Researcher: A lone arginine supplies the only charged side chain at this site on the Vagococcus PTS sugar transporter subunit IIB.

The target is: MYRIMLACAGGMSTSLLATSMRKAGDEMGIEMTVAAMPVGNVAAVREDIDILLIGPQVRYQIEQVKKIYQELPVTVQVIDSLDYGRMLGEKVLKQALETYKLERGRD

The starting minibinder, 77 residues long, is: GIEDAYLLLLYYLDGMADNNYQIARAFEYLYKLGKRLGDDDAAEFYKKQYEEYAKNVVDKSDSEDLEKVLAAVEEYV

Computed backbone of the complex, before any changes:
Amino acid sequence: MYRIMLACAGGMSTSLLATSMRKAGDEMGIEMTVAAMPVGNVAAVREDIDILLIGPQVRYQIEQVKKIYQELPVTVQVIDSLDYGRMLGEKVLKQALETYKLERGRD
Amino acid sequence: GIEDAYLLLLYYLDGMADNNYQIARAFEYLYKLGKRLGDDDAAEFYKKQYEEYAKNVVDKSDSEDLEKVLAAVEEYV
Repeated sequence: MYRIMLACAGGMSTSLLATSMRKAGDEMGIEMTVAAMPVGNVAAVREDIDILLIGPQVRYQIEQVKKIYQELPVTVQVIDSLDYGRMLGEKVLKQALETYKLERGRD
Repeated sequence: GIEDAYLLLLYYLDGMADNNYQIARAFEYLYKLGKRLGDDDAAEFYKKQYEEYAKNVVDKSDSEDLEKVLAAVEEYV
């Protein structure tokens, strides 16, 4: 069970990517959830997250977000700009899971 | 670069598009970008979005913001 949160600017594009990722996860038989929140909510909403993906349009906040999450068992990543623009939900999902396993496989 | 063109069109869709015509035109250009890259999956995804919004066009109001966005990405399509 992987709980994935997208922290983006919001809007239609975030919903499209989340839908693409959910479809990919279902087709791959992966137990996962994908939700979205505005990046401004990262300090207040920290529960039930394994993977936090930062939208490329707000990537300038990545170091601030990592500090907020540094004591939590949450992998924080920026979504590749081209993968986001191409709506490659499967690629985004696979890379997010790979990074999560690498970071958490020693725990 | 090309990723900036994608993100600019998506930024327009997220906050500036007012009607199905403007939305469809943005998806048309997203489709063209996918075709230019040889990315059949992205192109097919955006083509379906274009078709959905294009069939529901009632008002073809012009948008200066849309034309500026399309001009900025034109070299990539």

Modeller: Every effect on binding here is a prediction, as is every structure; nothing is measured. Each design is built on and compared with the best so far, the reference.

Researcher: What does E64P do in the binder's fourth helix?

Modeller: Glu64 has no steady target contact, and the edit is predicted to be tolerated. Proline makes none either. Ties leave the reference unchanged.

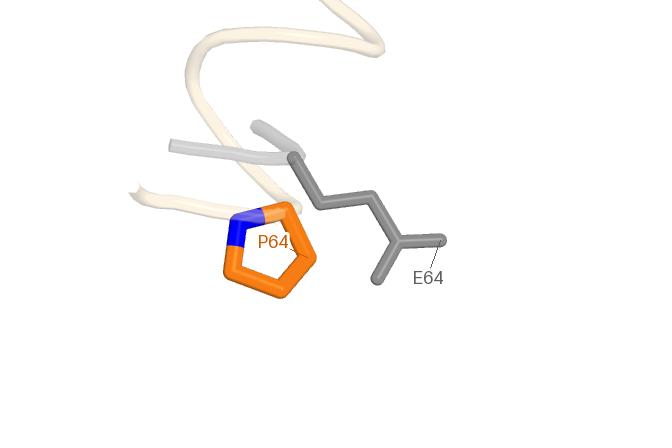
E64P, with the old side chain gray and the new orange; target residues, blue in close-ups, are too distant to appear. Throughout, dashed lines are the polar contacts of just the one model drawn; some don't hold up in repeat predictions, and the text doesn't count them.

Researcher: And L7I, Y11S and M16I in the first helix?

Modeller: Leu7 rests on target Pro56, with a backbone hydrogen bond to Gln57. Tyr11 grazes that glutamine, and Met16 makes no contact. Predicted binding is about the same. Ile7 meets target Pro56, Gln57 and Tyr84, and binder Asp14 gains a hydrogen bond to Gln57, without evident benefit.

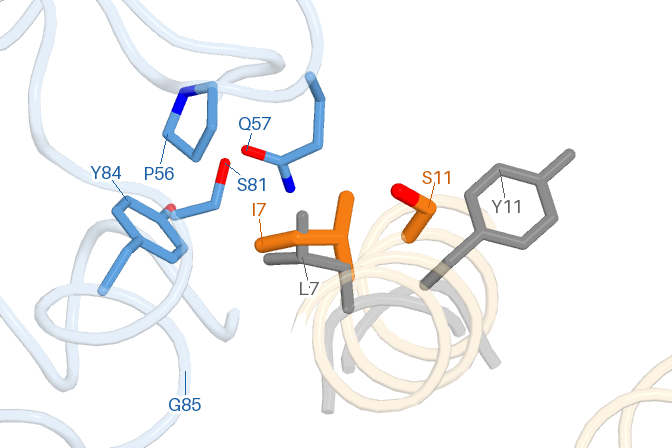
L7I and Y11S near target Pro56, Gln57 and Tyr84.

Researcher: What about M16G, D18E and E52D?

Modeller: All three lie outside the interface, and together they are predicted to be neutral. The replacements also stay clear, which probably explains it.

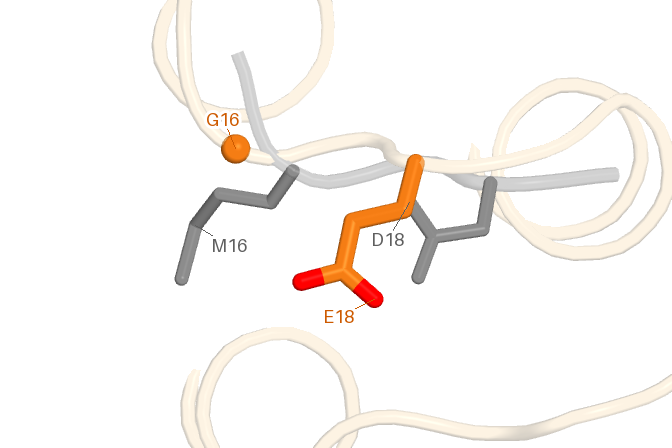
M16G and D18E, with no target residue in range.

Researcher: How does L7I fare with G34A and E75K?

Modeller: Only Leu7 touches the target, at Pro56 and Gln57. This design is predicted to impair binding severely, and it has no reliable bound model. Since isoleucine is tolerated in an earlier design, suspicion falls on the other edits or the combination, though contacts offer no explanation.

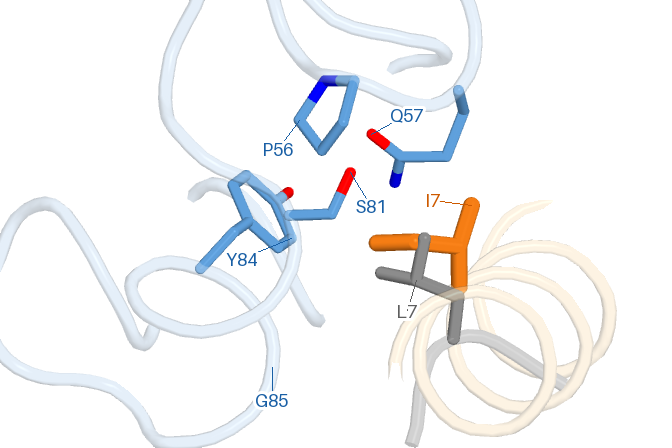
L7I beside target Pro56, Gln57 and Tyr84.

Researcher: K32R alone?

Modeller: Lys32, in the second helix, doesn't engage the target. The edit is predicted to be tolerated, with arginine keeping the charge and adding no contact.

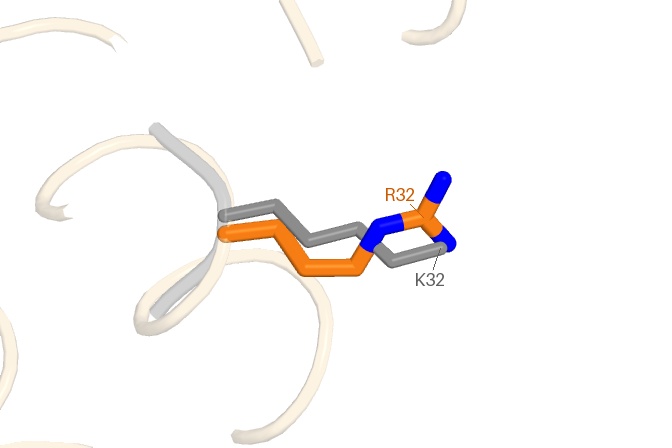
K32R, with no target residue nearby.

Researcher: What happens with E3L, L7M and D39E?

Modeller: Glu3 lies against target Ser81 and Leu82, Leu7 against Pro56, and the binder's loop residue Asp39 forms a salt bridge with target Arg86. The set is predicted to be very damaging. The binder's placement becomes uncertain; longer side chains at 7 and 39 might fit poorly, but no edit is isolated.

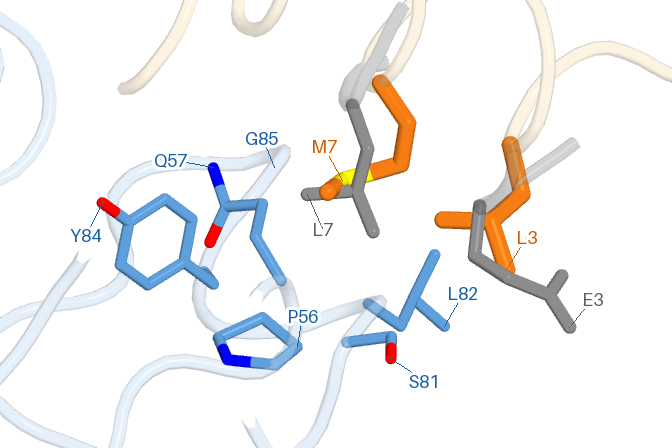
L7M and E3L near target Pro56, Ser81 and Leu82.

Researcher: And L7V, Q22D and V57Y?

Modeller: Leu7 sits on target Pro56, while binder Gln22 and Val57 lack steady contacts. These edits are predicted to impair binding, leaving no dependable complex. Valine may be too short, although its companions could be responsible.

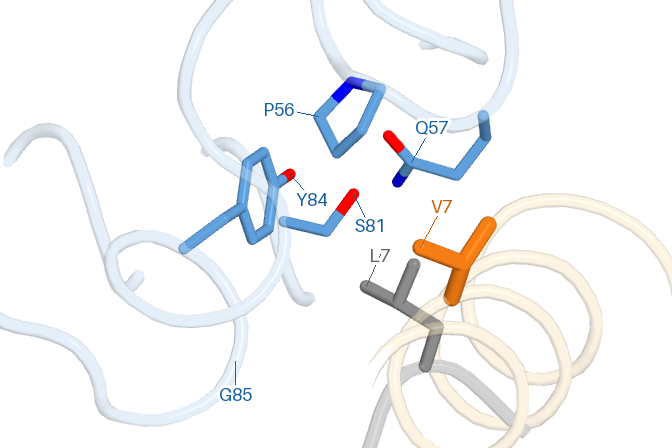
L7V beside target Pro56 and Gln57.

Researcher: What of L10M, D14N and Q49K?

Modeller: Leu10 nestles among target Ser13, Tyr84 and Met87. Asp14 hydrogen-bonds to the backbone of target Met12 and Ser13 and to the serine side chain. Gln49 skims target Leu16. Binding is predicted to be greatly impaired, with no trustworthy pose. A carboxylate suits the exposed amides where a helix begins, as the target's does here, so neutral asparagine is one plausible cause.

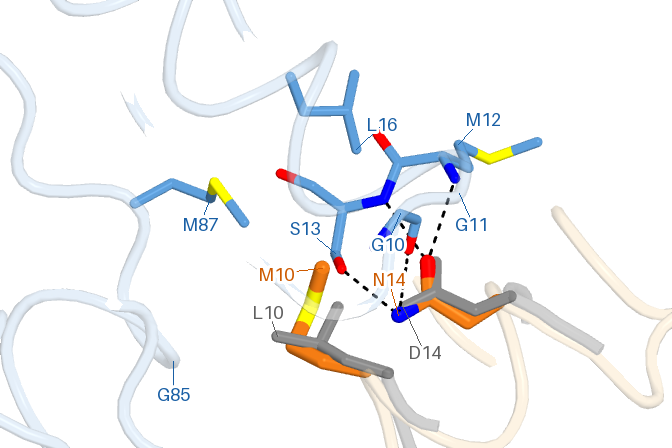
D14N and L10M near target Met12, Ser13 and Met87.

Researcher: L7E, D14G and F27Y?

Modeller: Leu7 covers target Pro56, Asp14 caps that helix, and Phe27 touches target Met12 and Leu16. The combination is predicted to be highly damaging, and its position is unresolved. Glycine cannot supply the cap, and the other edits add polarity at hydrophobic contacts, so each could contribute.

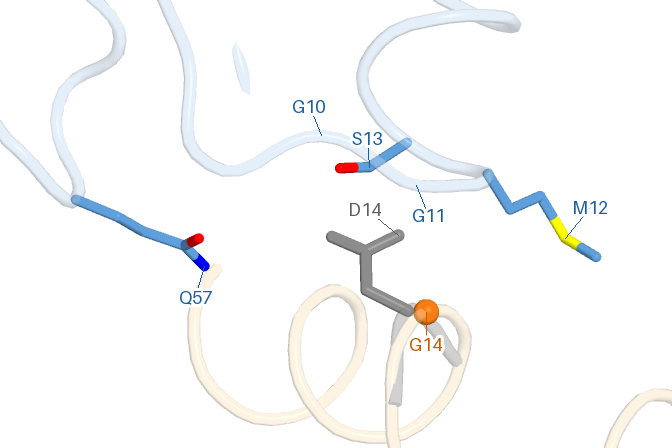
D14G, overlaid on the reference pose, near target Gly11, Met12 and Ser13.

Researcher: How about Y6F, L7I and N56K?

Modeller: Tyr6 lies along target Leu82, Gly85 and Arg86, Leu7 on Pro56, and binder Asn56 is off the interface. The design is predicted to improve binding and becomes the reference. Phe6 keeps the same partners, Ile7 meets target Pro56, Gln57, Ser81 and Tyr84, and binder Leu37 reaches target Arg86. Fuller hydrophobic packing is a likely reason, but no single edit can take the credit.

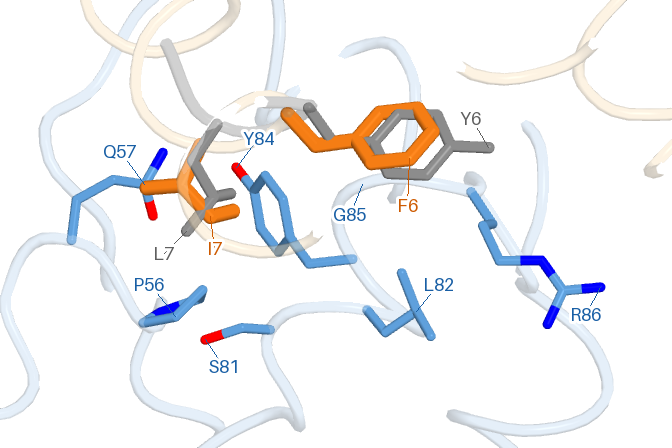
L7I and Y6F against target Pro56, Leu82, Tyr84 and Arg86.

Researcher: What follows from L13V, I23P and Q49L?

Modeller: Leu13 brushes target Met12, Ile23 rests against it, and Gln49 grazes target Leu16. Together the edits are predicted to impair binding sharply. No convincing complex emerges, perhaps because proline disrupts the binder's second helix.

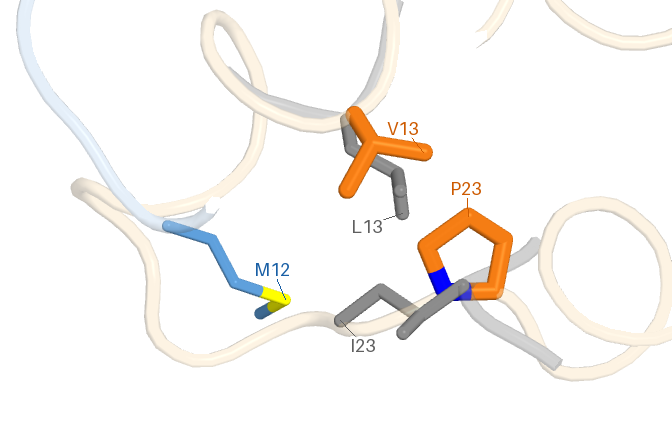
L13V and I23P, overlaid on the reference pose, beside target Met12.

Researcher: And E3H, L10Y and D14K?

Modeller: Glu3 touches target Ser81 and Leu82, Leu10 sits by Tyr84 and Met87, and Asp14 holds the target's stretch from Gly10 to Ser13. This set is predicted to be severely damaging, with no reliable placement. Lysine reverses the capping charge and tyrosine may crowd the leucine's space; either could matter.

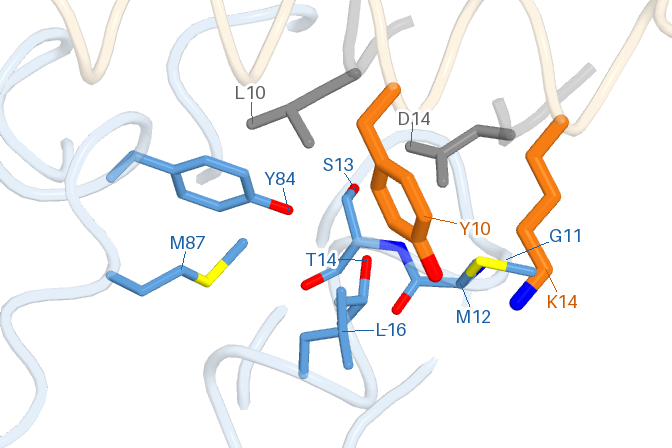
D14K and L10Y, overlaid on the reference pose, near target Ser13, Tyr84 and Met87.

Researcher: F45L by itself?

Modeller: Phe45, in the third helix, contacts target Leu16 and Met87. The edit is predicted to be advantageous and is carried forward. Leu45 keeps only Met87, so the contacts don't explain the gain, though a smaller side chain may fit more easily.

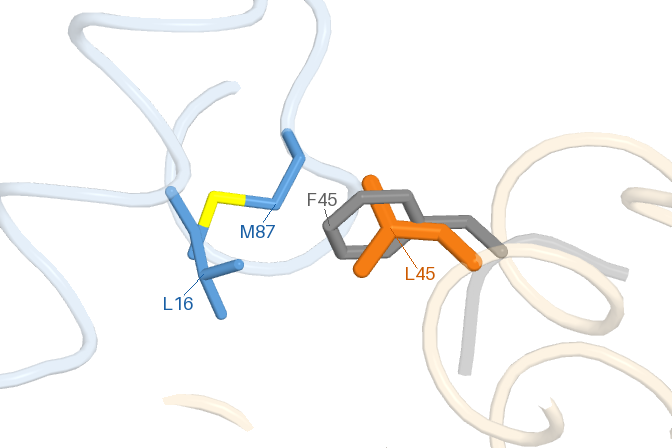
F45L beside target Leu16 and Met87.

Researcher: What do F6Y, L37H and A43F do?

Modeller: Phe6 touches target Leu82, Gly85 and Arg86, Leu37 leans on that arginine, and Ala43 makes no contact. The edits are predicted to impair binding. Tyr6 retains its partners, but His37 leaves Arg86, and binder Ile7 loses target Pro56 and Ser81. That lost packing may outweigh a new contact between binder Asp41 and target Leu88.

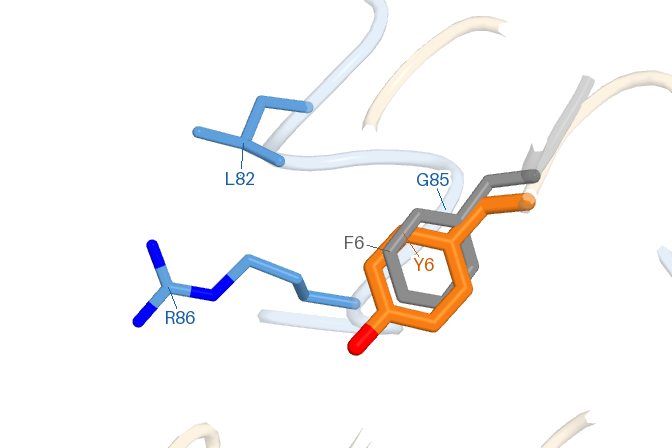
F6Y against target Leu82, Gly85 and Arg86.

Researcher: And F6Y with Y11I and D14Y?

Modeller: Phe6 has those same partners, Tyr11 rests on target Gln57, and Asp14 bonds to target Met12 and Ser13. The design is predicted to be very damaging, and its bound arrangement is uncertain. Replacing the small carboxylate with a bulky ring is the likeliest cause.

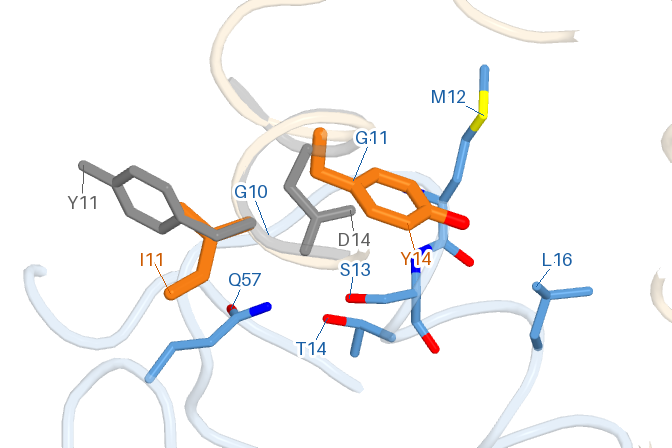
D14Y and Y11I, overlaid on the reference pose, near target Met12, Ser13 and Gln57.

Researcher: What about Y11S, G15Q and Q49L?

Modeller: Tyr11 contacts target Gln57, Gly15 has no steady partner, and Gln49 now lies against target Leu16. These edits are predicted to improve binding, and all enter the reference. Ser11 and Gln15 only brush target Gln57 and Ala9 respectively, while Leu49 sits on Leu16. Some packing disappears, including that of binder Phe27 on Leu16. Pairing two leucines may help, but that edit isn't isolated.

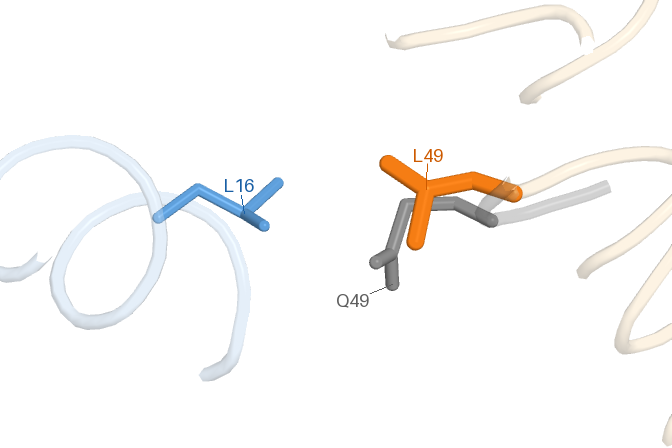
Q49L beside target Leu16.

Researcher: And E3D, S11N and Q15M?

Modeller: Glu3 meets target Ser81 and Leu82, while Ser11 and Gln15 make those glancing contacts. The set is predicted to be tolerated, so the reference stands. Asp3 keeps both partners, Asn11 settles against target Gln57, and Met15 still only grazes Ala9, suggesting some latitude at these positions.

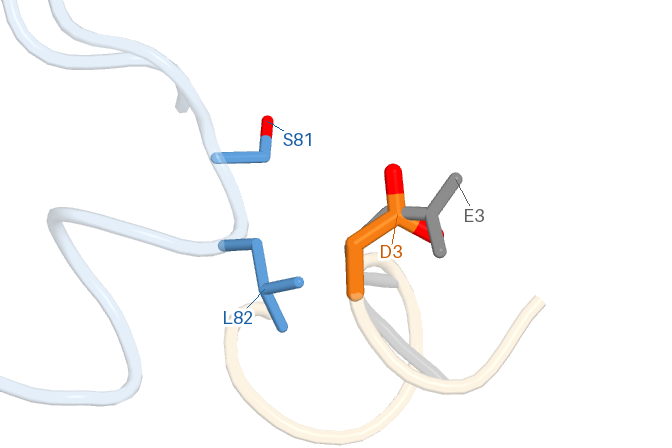
E3D beside target Ser81 and Leu82.

Researcher: Which design is best overall?

Modeller: The one carrying Y6F, L7I, Y11S, G15Q, F45L, Q49L and N56K. It is predicted to bind far better than the start, with a confidently modelled interface.

Its sequence is: GIEDAFILLLSYLDQMADNNYQIARAFEYLYKLGKRLGDDDAAELYKKLYEEYAKKVVDKSDSEDLEKVLAAVEEYV

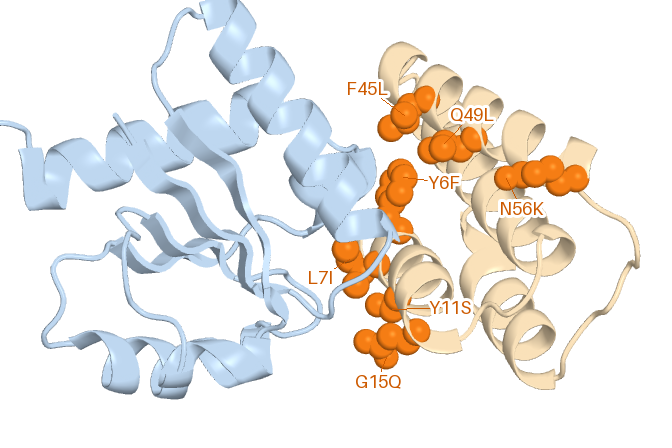
The final complex, with the target pale blue, the binder pale orange and side chains changed from the start as orange spheres.

Researcher: So what does this target want from a binder?

Modeller: The predictions favor an aspartate at binder position 14, hydrogen-bonding to target Met12, Ser13 and Gln57, with hydrophobic side chains nearby. From the first helix, Phe6 covers target Leu82 and Gly85, Ile7 covers Pro56 and Tyr84, and Leu10 reaches Tyr84 and Met87. Binder Phe27, Leu45 and Leu49 meet target Met12, Met87 and Leu16 respectively, and binder Tyr46 hydrogen-bonds to the backbone of Gly85. The target's Arg86 takes packing from binder Leu37 and a salt bridge from Asp39. Only leucine at 45 has its predicted benefit shown in isolation.

The predictions disfavor replacing binder Asp14, Leu10 or Leu37, putting valine, methionine or glutamate at 7, and placing proline in the second helix, though each warning rests on designs with several edits.